The chemical problem at this site was its mixture. Greasy and aromatic side chains lay among both positive and negative charges, so a binder had to cover the first while answering the second with opposite charge or hydrogen bonds. The target was a peptidase from Candidatus Bathyarchaeota, and the binder was a nanobody. Every structure and every outcome here was computed, not measured, so the predicted effects on binding may be mistaken.

Target sequence: MYGKKASKWLYLRKHLIRIYSAYEVFQVKVYIKEEICQGILDFFKHIHPKEGILLLRGRKFKDGIIIEEVVIPPKALHGEGFSSFPIYMLPVDFSIVGLAHSHPSGALNPSPQDLNNFYGKIMMIACPPYTYKTLAFFSKKGEKIEYSLV

On the target, the site comprised strand residues K29, Y31, K33, R59, F61, G64, I66, E68, S148, L149 and V150, with D63 in a loop and E34 in a helix. Binder residues are numbered sequentially along the chain, not by an antibody scheme.

Starting nanobody: QVQLQESGGGLVQAGGSLRLSCTASGRTFSIKRLGWFRQAPGKDREFVAAILWDIDYSDNAGSVKGRFTISRDNAKNTVYLQMNSLKPEDTAVYYCAAGLSTRFRREEEYSYWGQGTQVTVSS

Predicted starting complex, target first:
């Protein structure tokens, strides 16, 4: 009796592991150059408590992206924060893999309004004190994405 | 746990080319990157090039940029260093190294090292 239930549970567990593994294979892996990541954090720290917005330039691979460069948008494109940033006015540039913005309030998760203003493959958020421990990457669905420095 | 075997070194005239190979064996599933370092007599070991295991992203030292190309063949657990336009100052022992992190340039971040292969570029 116990072995029969354990076999069904083991089958379901193996099936779920297979689904999770397939999902993990399709999940975007994020790589960022260490000097670029530090530059983003330094920029957000410098302009604090103003909300900062940066374009992330890089390359896309089958199973991931690499962030190699940051572009500061013109001040004329900045509004009163990220949720009002006019992503529609950005030129079409396939090298832009996502946007980064800061949350001076300290919240590391994206708001629903932030997600409505999602651009590219990933969203990067950093908050005070602007260290590697207070930044994160998110998918369009607001799910946290693991990242690696290079 | 991980063994690295270099091959392809030798003597070559300036302006010539060599291709180094490094094959990883053992518990290779944990490797995040492979790279090449070199050490000339009386000098500190220096970074040459490295490549990530999971994506086709690589970096080269400035002194070899445009002349050396690193590539990988994951099916063979092998990385290659194609060295073109060789100069006498490229003479060194070349070491293959493997790391468990993705950071390229710091030799202390590499956990496994090959025995080295001599490259000698004559004028």

The starting design had no modelled pose that could be trusted, so its contacts were unknown. It was the first working design.

The first variant carried I55Y, in CDR2. What I55 had touched could not be said. The variant was the better predicted binder, and Y55 entered the working design. In its model, Y55 lay against the target's Y31 and F61 and hydrogen-bonded to D63. A tyrosine can offer both an aromatic face and a polar group, which may have suited this mixed spot.

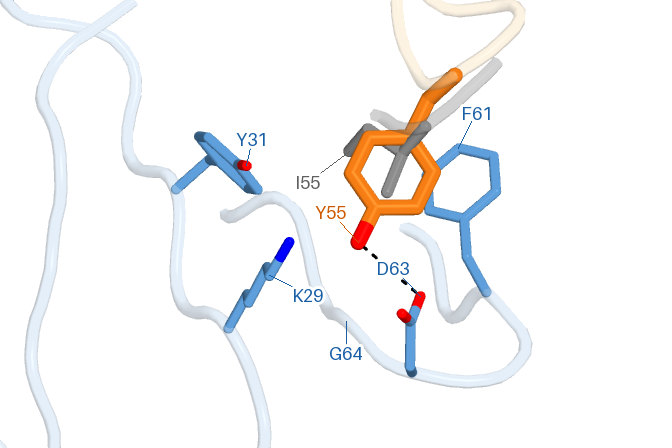
Close-up of I55Y, with the old side chain gray, the new one orange and the target's K29, Y31, F61, D63 and G64 blue. Each close-up shows one of several predicted models, with close polar atoms joined by dashes; the description keeps to bonds found in a majority of the models.

Next came R103K, in CDR3. R103 had formed a salt bridge with the target's E34 and rested against L149. The variant underperformed in silico, and R103 stayed. No reliable pose came with it, so the contacts could not explain the loss; lysine keeps the positive charge, so charge alone was not an obvious cause.

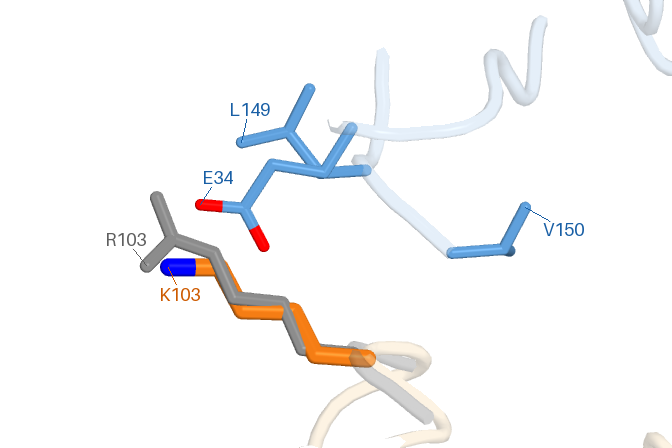
Close-up of R103K with the target's E34, L149 and V150.

D54E followed, in CDR2, where D54 had made no lasting contact with the target. By the score the variant was neither superior nor inferior, and D54 was kept. The longer E54 reached K29 and formed a salt bridge, but it also sat near D63, another negative charge. Attraction and repulsion may have roughly cancelled.

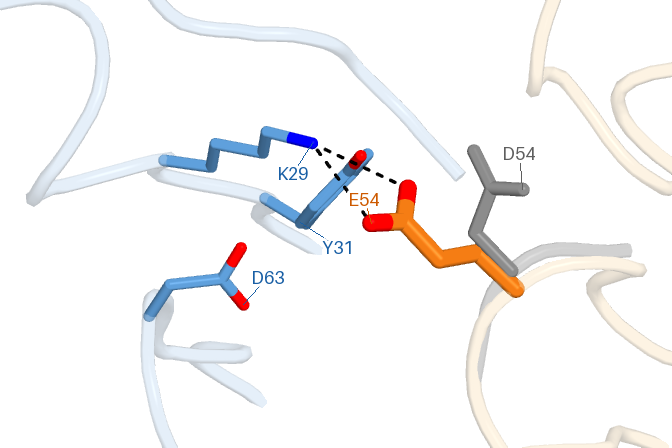
Close-up of D54E with the target's K29, Y31 and D63.

The next variant joined Y55I, which restored the original residue, to R105Y in CDR3. Y55 had covered Y31 and F61 and hydrogen-bonded to D63; R105 had held nothing on the target. Together the two substitutions outperformed the working design in silico, and both were carried forward. I55 still covered Y31 and F61 but gave up the bond to D63, while Y105 made only glancing contact with K33. Elsewhere, the binder's Y57 now met F61 and R103 met V150. The greasy contact at 55 evidently did not need a tyrosine, though the gain could not be divided between the two changes.

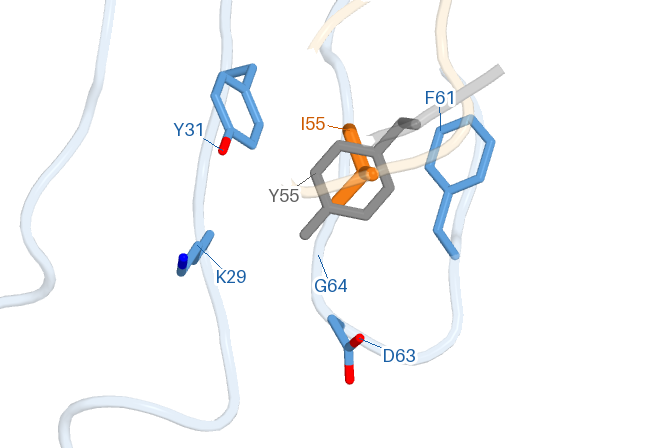
Close-up of Y55I with the target's K29, Y31, F61, D63 and G64.

Three substitutions then came together: L52G and D54E in CDR2, and S101T in CDR3. L52 had rested against Y31, D54 now held a salt bridge with K29, and S101 touched nothing. The variant was expected to be a weaker binder, and none of the three was kept. G52 and E54 made no lasting contact, nor did T101, and Y57 came away from F61. A backbone hydrogen bond from S58 to R59 and contact between Y105 and K33 were new. Glycine has no side chain to cover Y31, which probably contributed, but the three effects were not separated.

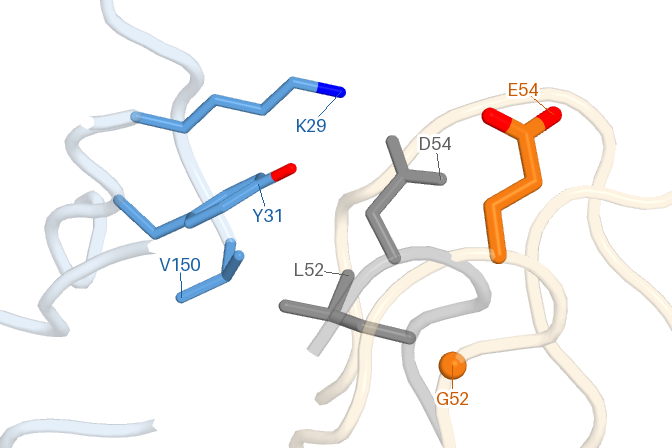
Close-up of L52G and D54E with the target's K29, Y31 and V150.

Another triple variant combined R33A in CDR1, D54E in CDR2 and F104L in CDR3. R33 had no lasting contact, D54 held its salt bridge with K29, and F104 lay against V150. This variant was superior by the score, and A33, E54 and L104 all joined the working design. E54 hydrogen-bonded to Y31, L104 still covered V150, A33 touched nothing, and the backbone of S58 hydrogen-bonded to R59. The extra polar contacts may have helped, but no single substitution could be credited.

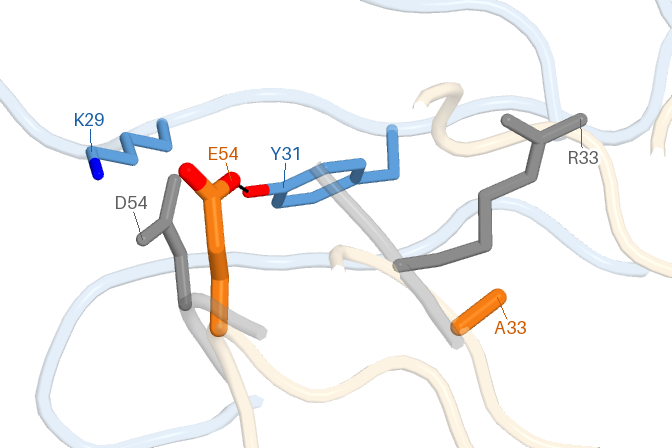
Close-up of D54E and R33A with the target's K29 and Y31.

Y105E was then tried alone. By this stage Y105 rested against V150. The variant was a poorer predicted binder, and Y105 remained. E105 made no lasting contact, and the loss spread to Y57, which let go of F61 and gave up both its hydrogen bond to E68 and its packing there. A negative charge is a poor partner for a greasy valine, a likely reason for the result.

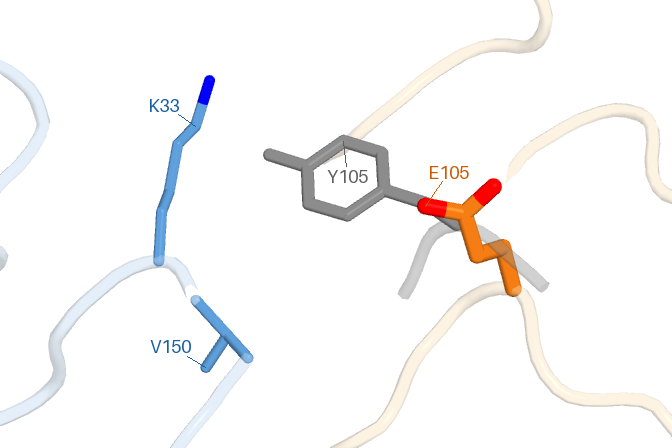
Close-up of Y105E with the target's K33 and V150.

The same position changed again in a variant pairing Y105I with I55M. I55 had covered Y31 and F61, and Y105 had covered V150. The pair was inferior by the score, and by a wide margin; neither substitution was kept. M55 still covered Y31 and F61, but I105 held nothing. Y57 lost its hydrogen bond to E68, the S58 backbone lost its bond to R59, and L104 left V150. Isoleucine is greasy but smaller than tyrosine and has no ring, so it may not have filled the same space; even so, the two changes were tested only together.

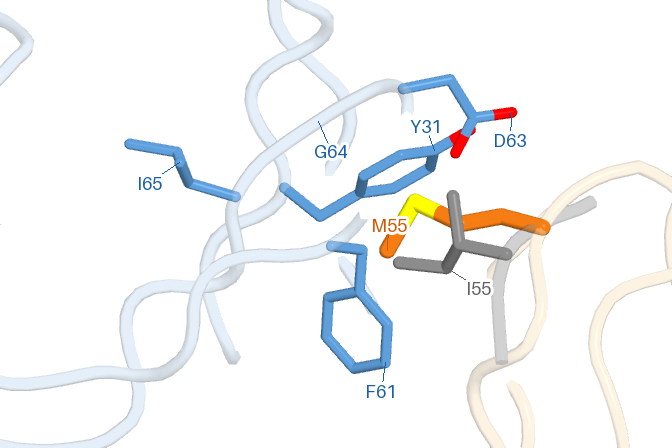
Close-up of I55M with the target's Y31, F61, D63, G64 and I65.

D56G, in CDR2, was a single substitution. D56 had only grazed F61. The variant outperformed the working design in silico, and G56 was carried forward. Its contact with F61 was as slight as before, so the contacts did not account for the gain. Removing a negative charge from beside an aromatic ring may have helped.

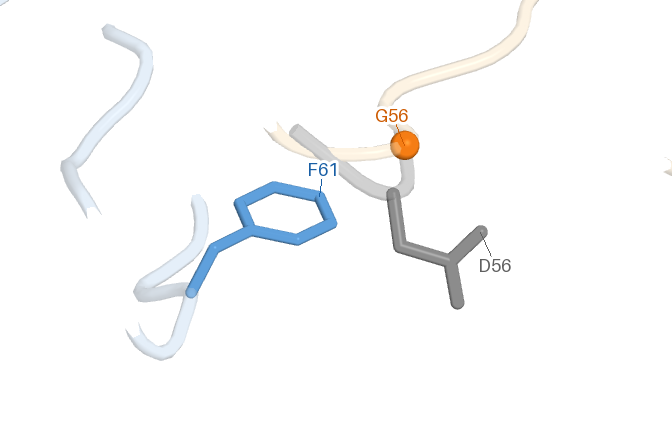
Close-up of D56G with the target's F61.

The next variant changed three contact residues: Y57Q in CDR2, and T102I and R103D in CDR3. Y57 had covered R59, F61, I66 and E68 and hydrogen-bonded to E68. T102 had touched Y31 and S148, with its side chain hydrogen-bonded to the backbone of L149. R103 had paired with E34 and lain along L149 and V150. The variant was expected to be a much weaker binder, and all three original residues stayed. It had no dependable pose, so its new contacts were unknown. R103D would exchange attraction to E34 for repulsion, a plausible part of the loss, but the variant did not isolate it.

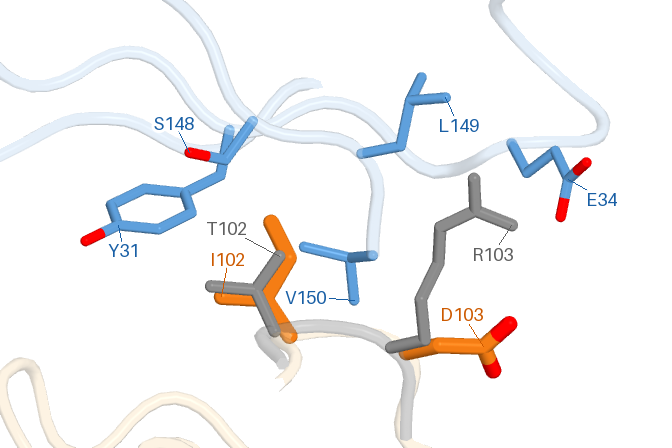
Close-up of T102I and R103D, the variant laid onto the earlier design's pose, with the target's Y31, E34, S148, L149 and V150.

R103K was then repeated, now in a changed working design. R103 held its salt bridge with E34 and its place against L149 and V150. This time the variant scored about level, and R103 was retained. K103 kept the salt bridge and covered E34, L149 and V150. Lysine's positive charge seemed sufficient here, although the same substitution had cost the earlier design; its effect depended on the surroundings.

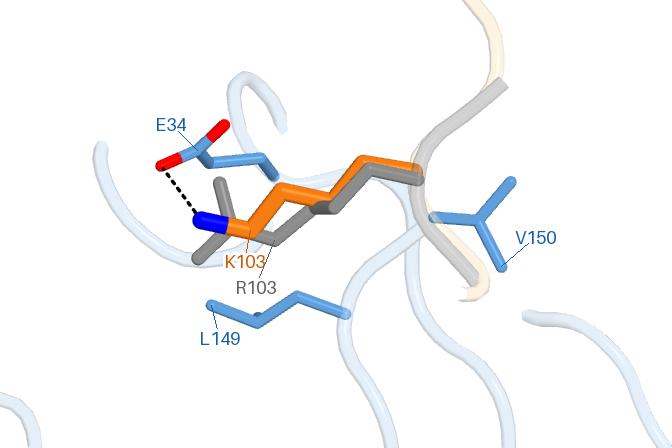
Close-up of R103K with the target's E34, L149 and V150.

I55L tested another greasy side chain in CDR2. I55 had lain against Y31, F61 and D63. The variant was on a par with the working design as a predicted binder, and I55 stayed. L55 covered Y31 and F61 and touched G64 in place of D63. The two side chains are similar in size and equally nonpolar, which fits the small difference.

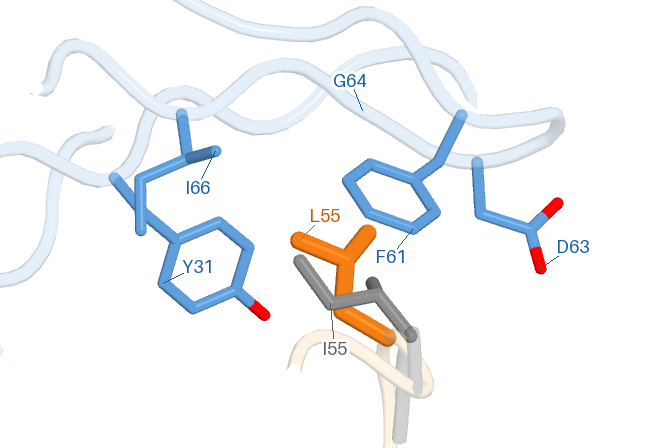
Close-up of I55L with the target's Y31, F61, D63, G64 and I66.

R103K returned alongside S111D, also in CDR3. R103 had its usual contacts with E34, L149 and V150, while S111 touched nothing on the target. The score barely separated this variant from the working design, and neither substitution was adopted. K103 preserved all three contacts and D111 made none. That again suggested a positive charge was what mattered at 103 in this setting.

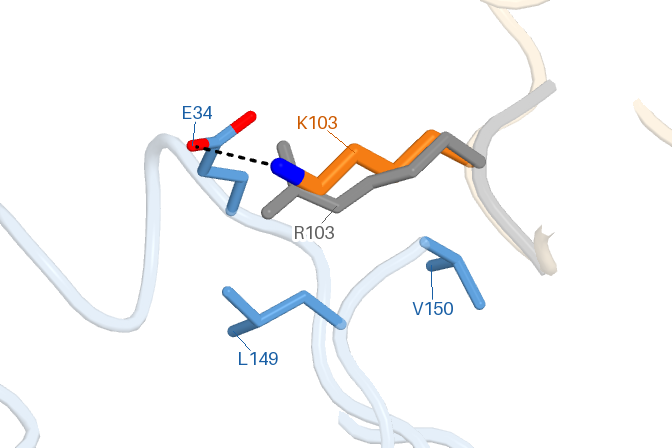
Close-up of R103K with the target's E34, L149 and V150.

Another variant combined G56R and Y57G in CDR2 with Y105W in CDR3. G56 had only brushed F61, Y57 had its broad contact with R59, F61, I66 and E68 plus the hydrogen bond to E68, and Y105 covered V150. It underperformed in silico by a large margin, and the working design stood. No trustworthy pose was available. Y57G removed a whole aromatic side chain from a crowded contact, probably a serious loss, but the shares of G56R and Y105W remained unknown.

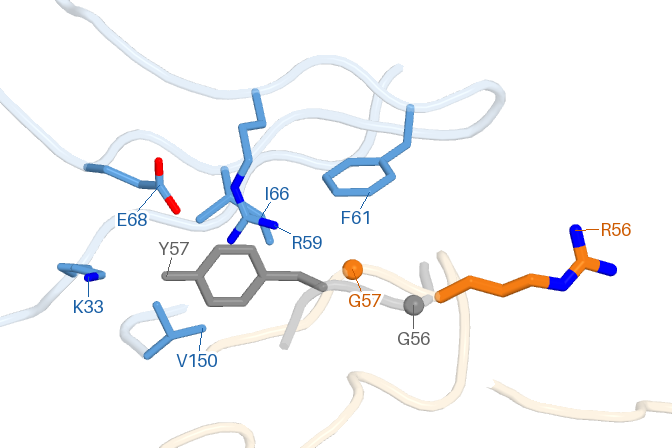
Close-up of Y57G and G56R with the target's K33, R59, F61, I66, E68 and V150.

L52V, Y57F and D59E, all in CDR2, were tried together. L52 had covered Y31, Y57 had its contacts with R59, F61, I66 and E68, and D59 had formed a salt bridge with K33. The variant was a far poorer predicted binder, and none of the three was kept. V52 still met Y31 and E59 still paired with K33. F57 touched K33, R59, I66, E68 and V150, but lost F61 and the hydrogen bond to E68. I55 also left D63, T102 left S148, and L104 left V150. Phenylalanine lacks tyrosine's hydroxyl, so it could not replace that hydrogen bond, one likely contributor among three changes.

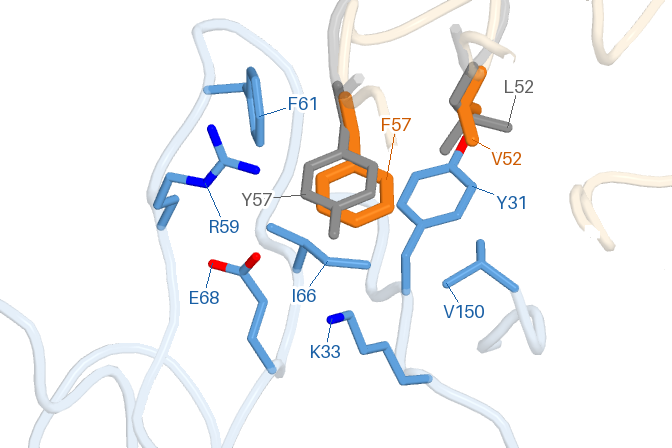
Close-up of Y57F and L52V with the target's Y31, K33, R59, F61, I66, E68 and V150.

The best design overall was therefore the one reached with D56G. It differed from the start by R33A, D54E, D56G, F104L and R105Y, with the original I55 back in place. By the score it was far superior to the start, and its predicted interface was held with moderate confidence.

Final nanobody: QVQLQESGGGLVQAGGSLRLSCTASGRTFSIKALGWFRQAPGKDREFVAAILWEIGYSDNAGSVKGRFTISRDNAKNTVYLQMNSLKPEDTAVYYCAAGLSTRLYREEEYSYWGQGTQVTVSS

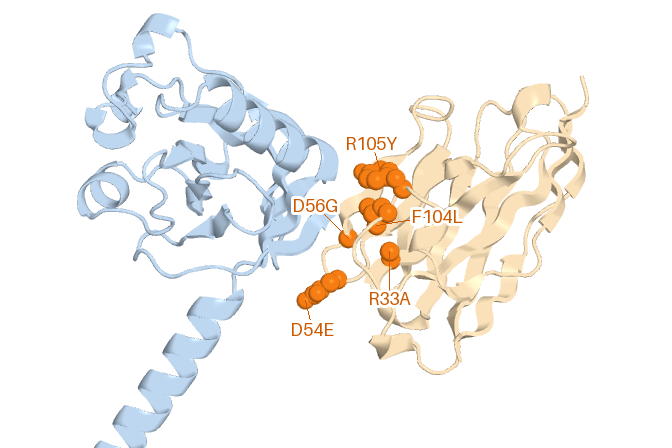
The whole final complex, with the target pale blue, the binder pale orange and the side chains that differ from the start shown as orange spheres.

The predictions favored a binder that matched the site's mixture piece by piece. Position 55 wanted a greasy side chain against Y31 and F61: isoleucine and leucine scored alike, and tyrosine served in the earliest setting. L52 also covered Y31. Position 57 appeared to want tyrosine, for its broad contact and its hydrogen bond to E68, though its replacements were tested only in groups. Acidic residues suited 54, facing K29, and 59, facing K33. Position 103 called for a positive charge toward E34, with arginine the safer choice because lysine's result varied with context. T102 bridged Y31, S148 and the backbone of L149, but its value was never isolated. At V150, position 104 accepted phenylalanine or leucine, and tyrosine was the best supported choice at 105. The clearest thing to avoid was a negative charge at 105; one at 103 also looked risky, on less certain evidence. At 56, glycine was favored over aspartate for reasons the contacts did not show.